Mutating a nanobody against a topoisomerase C-terminal repeat-containing protein

The target, from Trichlorobacter lovleyi: MSLKCPCCKEGQIEVREKNFFCENYVPEGGTEECNFILWRSDLEKFGRAKLTEEEAIKLIRGEQIELKGLKSKAGNKFDCRGELAEMVGLDEKKRWQVKFVFETERRVLGE

The starting nanobody, numbered sequentially along the chain: QVQLQESGGGLVQSGGSLRLSCAASRNISSFINIGWYRQAPGNQRELVASINRRGRTKYVDSVKGRFTISRDIAENTVYLQMNSLNPEDTAVYYCKGVFDENDILRAYWGKGTQVTVSS

Predicted complex (target, then binder):
Amino acid sequence: MSLKCPCCKEGQIEVREKNFFCENYVPEGGTEECNFILWRSDLEKFGRAKLTEEEAIKLIRGEQIELKGLKSKAGNKFDCRGELAEMVGLDEKKRWQVKFVFETERRVLGE
Amino acid sequence: QVQLQESGGGLVQSGGSLRLSCAASRNISSFINIGWYRQAPGNQRELVASINRRGRTKYVDSVKGRFTISRDIAENTVYLQMNSLNPEDTAVYYCKGVFDENDILRAYWGKGTQVTVSS
């Protein structure tokens, strides 16, 4: 499968047992180096099964996936959609993760 | 542990050539990617050239056509052939490899080799 990296736009994505990563990935690299890695276990802290290859391919292509039966920190179940995004963690490091998209999010109407 | 050792640096006249070597303590075919970086005094370390596990290469624009990265799996060594050198290429050159250690991707650096290009 030839799938292009969403970070550097040039590298092919490698499919591994535990993750999907760009062939140009450099851990803890500078801003000019690719940081794309997506863990199959990204959503396990929300009680969700590991990402499948099909789900990861959709996410990497910029598509949304259905996420059902997630659990919040308070233990409440919820559903949403997921999309791939580069997010800034509490340690101020950027990581690619599944970002939740809720049905009630407002759209910016065309003006 | 992965160890990388650079060699081949030195003093060379402008327009000259050098070949850098990076010897690895682990099989270089198992690295995700391996590359050359350089750091001139007062500057940040920057990528020069890299080669990934599939043999695909990447070069920073300032060295395209002058530098060639290659590898020799049998000798467990990655090379950087540097032609048409100019004083702006003066820097310490470092080898960096990204290695998969049981699903953890880690970067390893060599200690560097000095390249000095006189005008």
């Amino acid at each position: 499968m030839s799938l292009k990296c969403p970070c550097c736009k040039e590298g092919q994505i490698e499919v591994r047992e535990k993750n999907f990563f760009c062939e140009n990935y450099v851990p803890e690299g500078g801003t000019e180096e690719c940081n794309f890695i997506l863990w199959r276990s990204d959503l396990e802290k929300f009680g969700r099964a590991k990402l499948t290859e099909e789900e990861a391919i959709k996410l990497i292509r910029g598509e949304q996936i259905e996420l059902k039966g997630l659990k919040s920190k308070a233990g409440n179940k919820f559903d949403c959609r997921g999309e791939l995004a580069e997010m800034v963690g509490l340690d101020e490091k950027k990581r690619w993760q599944v970002k939740f998209v809720f049905e009630t999010e407002r759209r910016v109407l065309g003006e | 542990q992965v160890q990388l050792q650079e060699s081949g640096g030195g003093l060379v006249q402008s327009g000259g050539s050098l070949r850098l070597s990076c010897a690895a303590s682990r099989n270089i075919s198992s690295f995700i990617n391996i590359g050359w970086y350089r750091q001139a005094p007062g500057n940040q370390r920057e990528l020069v050239a890299s080669i990934n596990r599939r043999g695909r290469t990447k070069y920073v624009d300032s060295v395209k056509g002058r530098f060639t990265i290659s590898r020799d799996i049998a000798e467990n060594t990655v090379y950087l052939q540097m032609n048409s050198l100019n004083p702006e290429d003066t820097a310490v050159y470092y080898c960096k490899g990204v290695f998969d250690e049981n699903d953890i991707l880690r970067a390893y650096w060599g200690k560097g080799t000095q390249v000095t290009v006189s005008s």

All structures here are predicted, and the binding outcomes are computed from them rather than measured.

Is Lys96Ser/Leu105Val, in the nanobody's CDR3 loop, predicted to make it a better binder? No, a worse one. Neither version settles reliably on the target, so contacts cannot explain the drop. The starting sequence remains the working design.

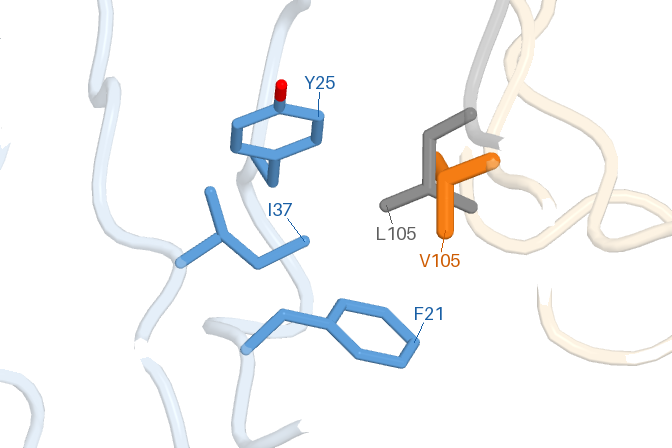
Leu105Val near target Phe21, Tyr25 and Ile37, with the old side chain gray, the new one orange and target residues blue. Here and below, any dashes link polar atoms that lie close in one sampled model; some don't hold up in repeat predictions, and the text doesn't count them.

Is Arg54Thr/Lys96Thr likely to harm binding? Yes, it is likely harmful, and is dropped. It removes positive charges from CDR2 and CDR3, but the binder's placement is too uncertain to tie the loss to either.

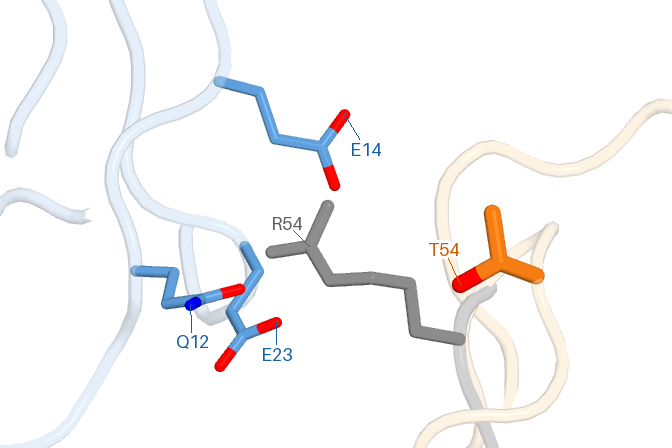
Arg54Thr with target Gln12, Glu14 and Glu23.

Would you expect Arg54Asp/Arg56Gly to hurt the interaction? Yes, it likely does, and is set aside. CDR2 becomes more negative, which might suit this glutamate-rich target poorly, though there is no dependable structure to check.

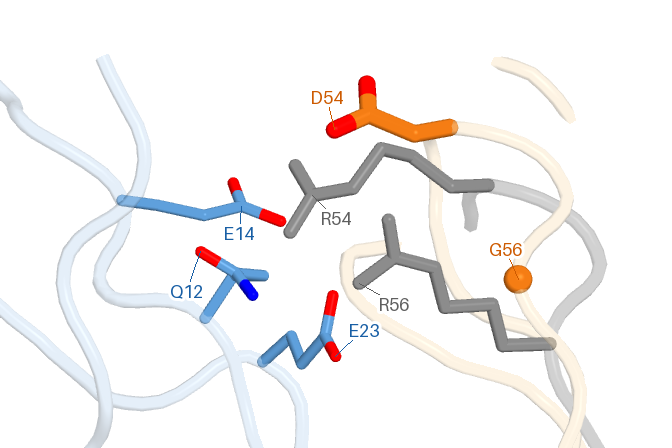
Arg54Asp/Arg56Gly with target Gln12, Glu14 and Glu23.

Is the Asn33Asp/Arg56Lys mutant predicted to bind more strongly than the working design? No, more weakly. CDR1 gains an acid and CDR2 keeps its charge, but the binding position remains unresolved. Neither mutation is kept.

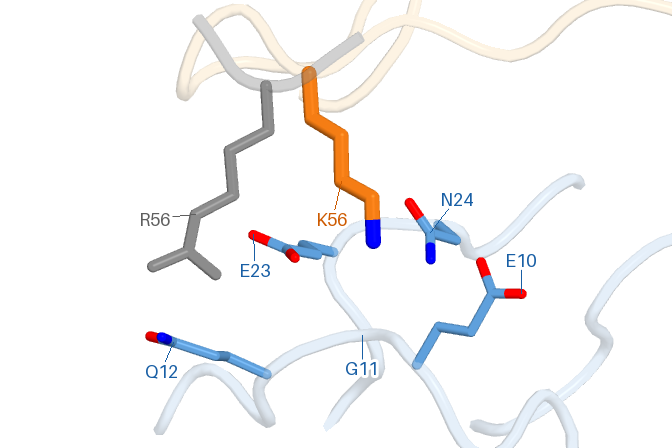
Arg56Lys with target Glu10, Gln12, Glu23 and Asn24.

Does Ala107Thr make a better predicted binder? No, a worse one, so it is discarded. This CDR3 side chain becomes larger and branched, with no trustworthy contacts to show why that matters.

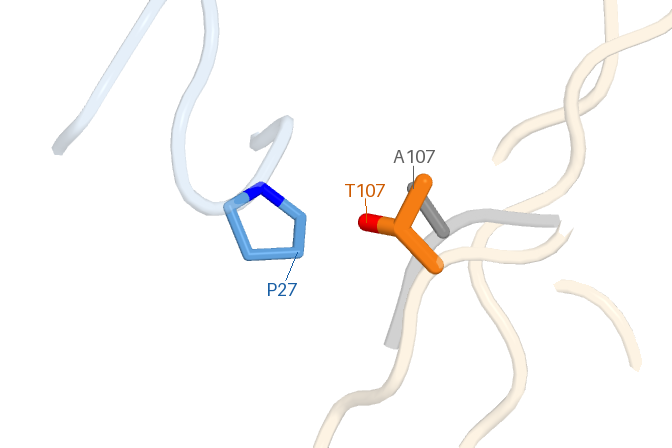
Ala107Thr with target Pro27.

Is Asp100Val likely to harm binding? No, it is likely very beneficial, and becomes the working design. The nanobody now has a well-defined position, with Val100 in CDR3 resting against the target's Phe21 and Arg16. An aromatic face probably welcomes a small hydrophobic neighbor more than a carboxylate, which is costly to pull out of water.

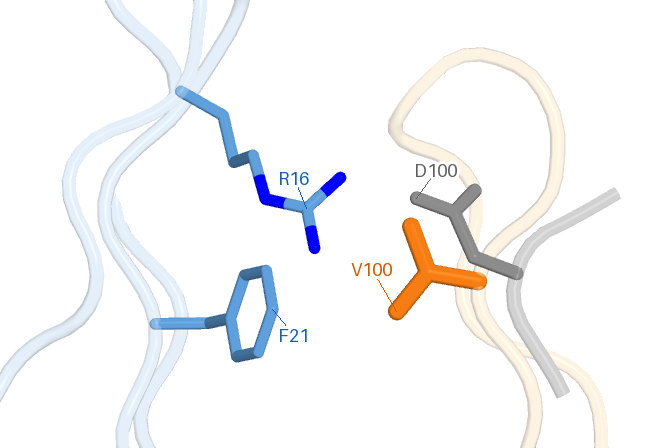
Asp100Val with target Arg16 and Phe21.

Would you expect Asn52Arg/Leu105Arg to hurt the interaction? Yes, it likely hurts badly, and is rejected. In the working design, Asn52 in CDR2 hydrogen-bonds to target Asn24, while Leu105 lies against target Phe21 and Tyr25. With both arginines, the binder can no longer be placed reliably. Long, charged side chains may disrupt either the short polar link or the aromatic patch.

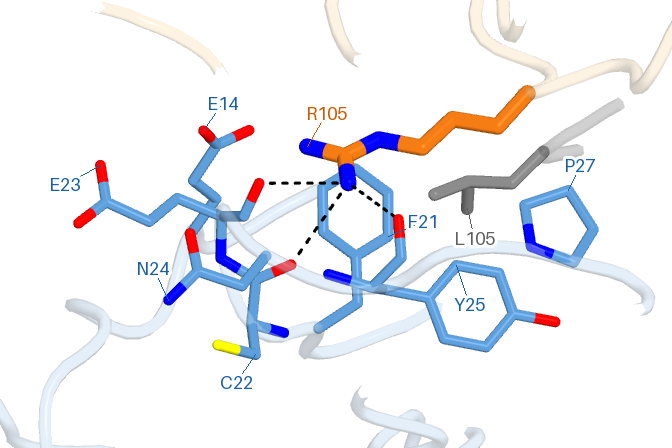
Leu105Arg with target Phe21, Tyr25, Pro27 and nearby residues.

Is the Leu105Pro/Arg106Thr mutant predicted to bind more strongly than the working design? Yes, more strongly, and both mutations are carried forward. Pro105 keeps leucine's contacts with target Phe21 and Tyr25 and also reaches Ile37. Residue 106 only grazes target Pro27, before and after. Proline's compact ring may fit the patch and stiffen CDR3, although its effect is not isolated. The gain comes despite binder Val100 losing contact with Arg16, and Arg54 with Gln12.

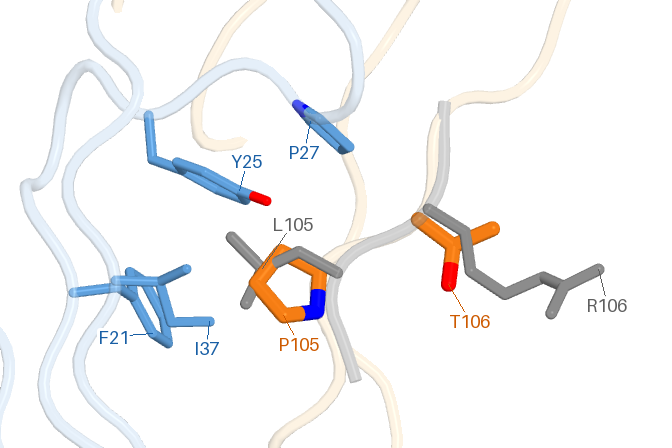
Leu105Pro/Arg106Thr with target Phe21, Tyr25, Pro27 and Ile37.

Does Lys96Arg/Asp103Gly make a better predicted binder? No, a worse one, and the working design stands. Where Lys96 makes only glancing contact, Arg96 meets target Val26 and forms a salt bridge with Glu33. But Asp103 in CDR3 has a salt bridge to target Arg16 and hydrogen bonds to the backbone of Glu17 and Lys18. Glycine keeps only the main-chain bond to Asn19. That loss plausibly outweighs both the new bridge and the relief of repulsion from Glu17.

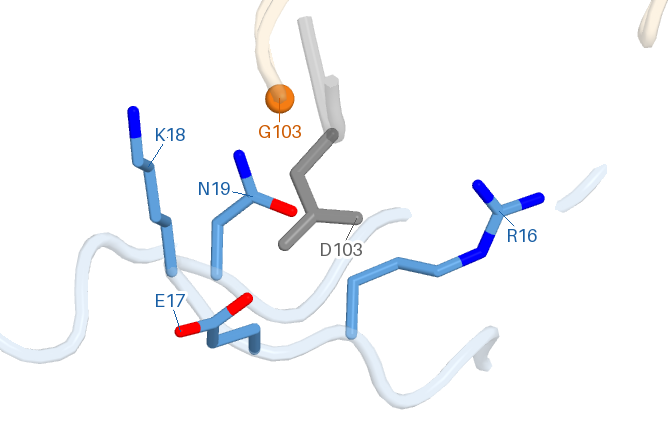
Asp103Gly with target Arg16, Glu17, Lys18 and Asn19.

Is Ala107Gly likely to harm binding? No, it is likely beneficial, and joins the working design. Both residues merely brush target Pro27, but binder Lys96 gains a hydrogen bond to that proline's backbone. Since threonine fares worse here, a smaller or more flexible residue may help the loop settle.

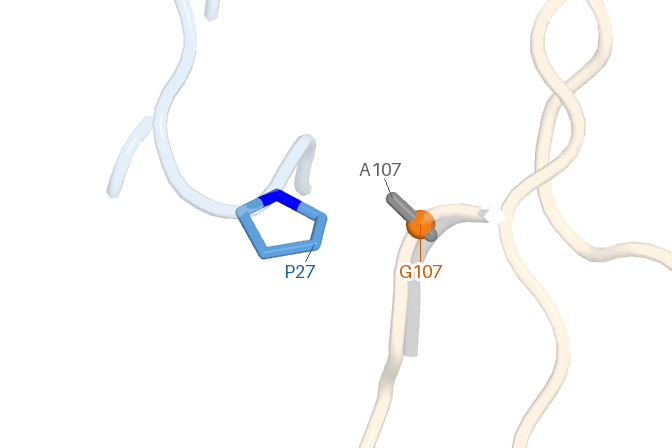
Ala107Gly with target Pro27.

Would you expect Ile32Leu/Arg56Thr to hurt the interaction? No, it should actually help, and both mutations are kept. In CDR1, Ile32 contacts target Phe21, while Leu32 extends to Glu14 and Glu23 as well. Binder Asn33 gains hydrogen bonds to the backbone of target Glu23 and Tyr25, and framework Leu47 meets Glu32. Thr56 gives up arginine's salt bridge to Glu10 and makes no lasting contact. A better-seated CDR1 may more than repay that loss.

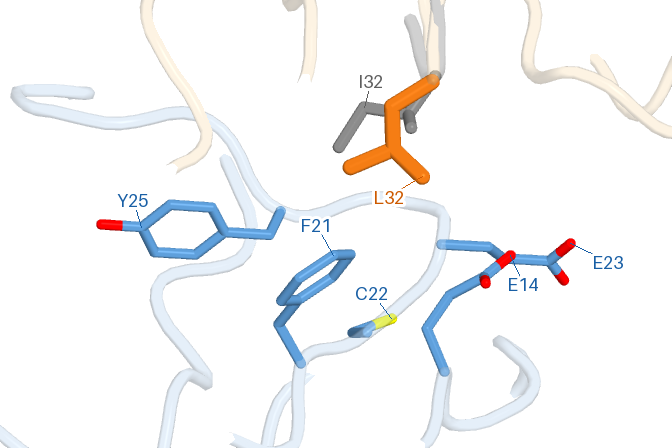
Ile32Leu with target Glu14, Phe21, Glu23 and Tyr25.

Is the Leu32Trp/Lys96Phe mutant predicted to bind more strongly than the working design? No, more weakly, so it is dropped. Trp32 touches the same target residues as leucine. Phe96 stays against Val26 but cannot make lysine's hydrogen bond to Pro27. Binder Asn33 gains contact with Asn24, but Arg53 loses its salt bridge to Glu14 and Leu47 leaves Glu32 and Glu33. The bulky rings may shift the binder.

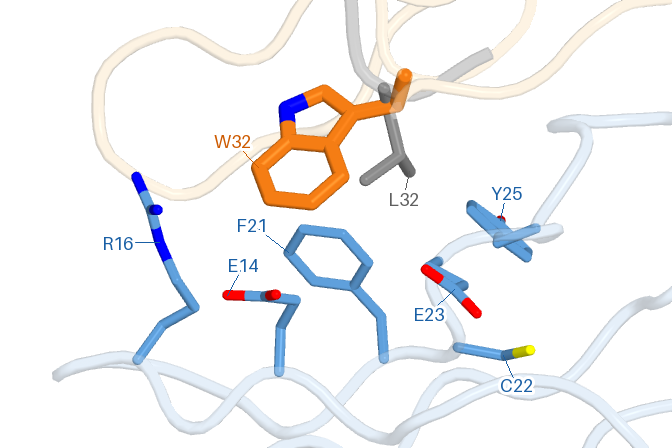
Leu32Trp with target Glu14, Phe21, Glu23 and nearby residues.

Does Leu32Asn/Lys96Thr make a better predicted binder? No, a worse one, and it is not kept. Asn32 trades leucine's fit against target Glu14, Phe21 and Glu23 for a hydrogen bond to Glu14. Thr96, probably too short, loses hold of Val26 and Pro27. Either change could account for the decline.

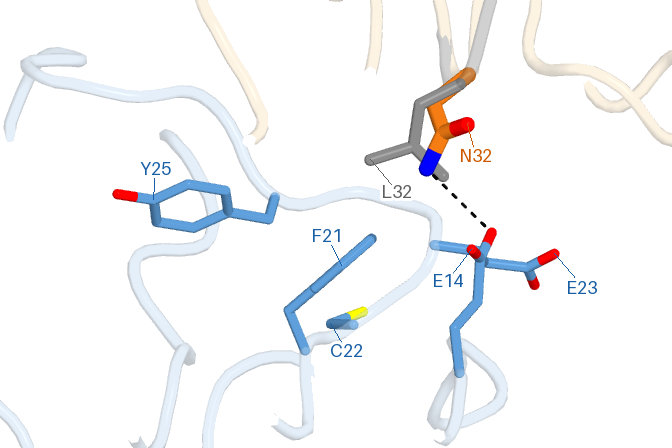
Leu32Asn with target Glu14, Phe21, Glu23 and Tyr25.

Is Val100Tyr/Pro105Val likely to harm binding? Yes, it is likely very harmful, and is rejected. Tyr100 adds target Arg16 to valine's contact with Phe21, while Val105 keeps Phe21 and Tyr25 but exchanges Ile37 for Pro27. Binder Asp103 gains a salt bridge to Lys18, yet Leu32 slips off Glu14 and Glu23, and Asn33 loses its bond to Glu23. A bulkier, perhaps less rigid CDR3 may be displacing CDR1.

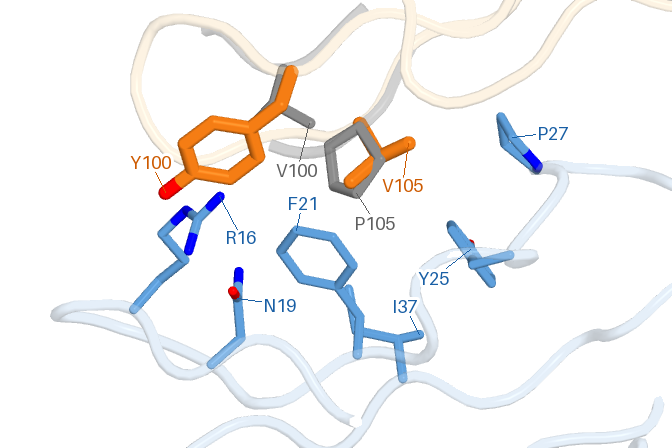
Val100Tyr/Pro105Val with target Arg16, Phe21, Tyr25, Pro27 and Ile37.

Would you expect Asp103Gln/Thr106Gly to hurt the interaction? Yes, it likely does, so the working design stays. Neutral Gln103 lies against target Arg16 and Glu17 but lacks aspartate's salt bridge and its bonds to the Glu17 and Lys18 backbone. Residue 106 still only skims Pro27. Binder Ile104 reaches target Trp39, but Leu32 and Asn33 lose contacts. The missing carboxylate is the likelier cause.

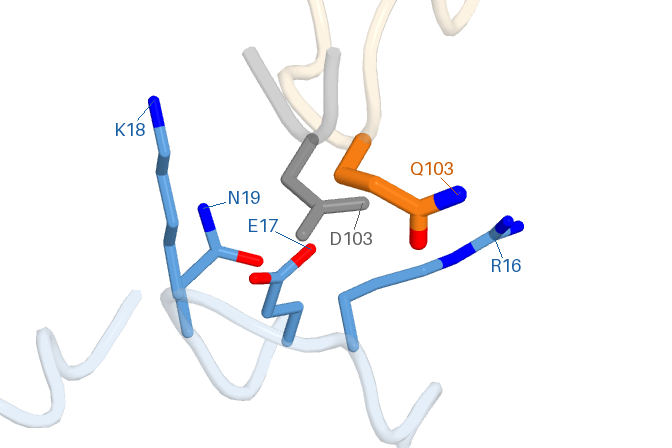
Asp103Gln with target Arg16, Glu17, Lys18 and Asn19.

Is the Asp103Arg mutant predicted to bind more strongly than the working design? No, far more weakly, and it is discarded. Arg103 keeps the main-chain bond to target Asn19, but loses aspartate's salt bridge and side-chain hydrogen bonds and puts a positive charge beside Lys18. Binder Ile104 again meets Trp39, without making up the difference. This single mutation is the clearest evidence that the site favors an acid.

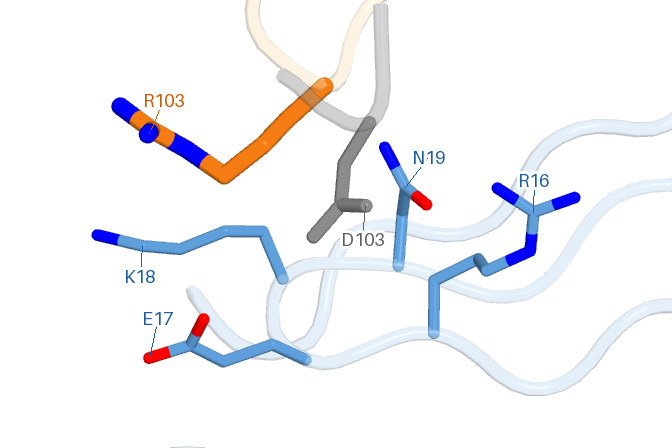
Asp103Arg with target Arg16, Glu17, Lys18 and Asn19.

Does Arg53Pro/Asp103Leu make a better predicted binder? No, a much worse one, and it is not adopted. Pro53 in CDR2 touches target Glu23 and escapes arginine's repulsion from Arg16, but forfeits the salt bridge to Glu14. Leu103 rests against Glu17 and Lys18 without aspartate's side-chain bonds. Binder Asn33 also loses its bonds to Glu23 and Tyr25. New nonpolar contacts, including Ile104 with Trp39, apparently cannot replace these polar links.

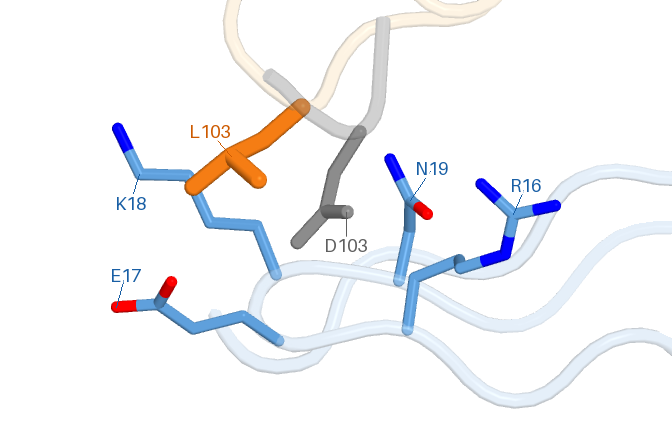
Asp103Leu with target Arg16, Glu17, Lys18 and Asn19.

The best design overall carries Ile32Leu/Arg56Thr/Asp100Val/Leu105Pro/Arg106Thr/Ala107Gly. It has a confidently modelled interface and is predicted to bind far better than the starting nanobody.

Its sequence: QVQLQESGGGLVQSGGSLRLSCAASRNISSFLNIGWYRQAPGNQRELVASINRRGTTKYVDSVKGRFTISRDIAENTVYLQMNSLNPEDTAVYYCKGVFVENDIPTGYWGKGTQVTVSS

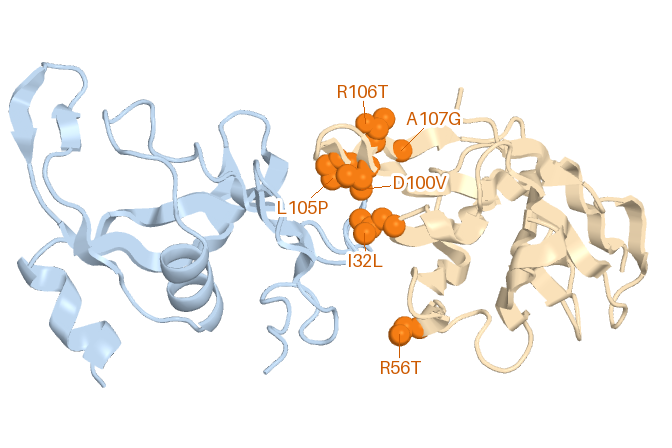
The final complex, with the target pale blue, the binder pale orange and side chains that differ from the start as orange spheres.

The predictions favor a binder that covers the target's Phe21 with modestly sized hydrophobic side chains: Leu32, Val100 and Pro105, the last also reaching Tyr25 and Ile37. Beside this patch they favor Asp103, whose carboxylate pairs with target Arg16 and the backbone of Glu17 and Lys18. At binder position 107 they favor glycine, perhaps because it helps Lys96 reach the Pro27 backbone.

Polar contacts surround this core. Binder Asn33 bonds to the backbone of target Glu23 and Tyr25, Asn52 to Asn24, and framework Tyr37 to Glu33, while Arg53 and Arg54 pair with Glu14 and Glu23. None of these binder residues is tested alone, so their individual worth is less certain.

The clearest things to avoid are an acid at binder position 100 and a positive charge at 103. Paired mutations also caution against neutral residues at 103, replacing Lys96, and crowding the Phe21 patch with large rings or polar side chains. An extra salt bridge or contact brings no predicted benefit in mutants that disturb these anchors.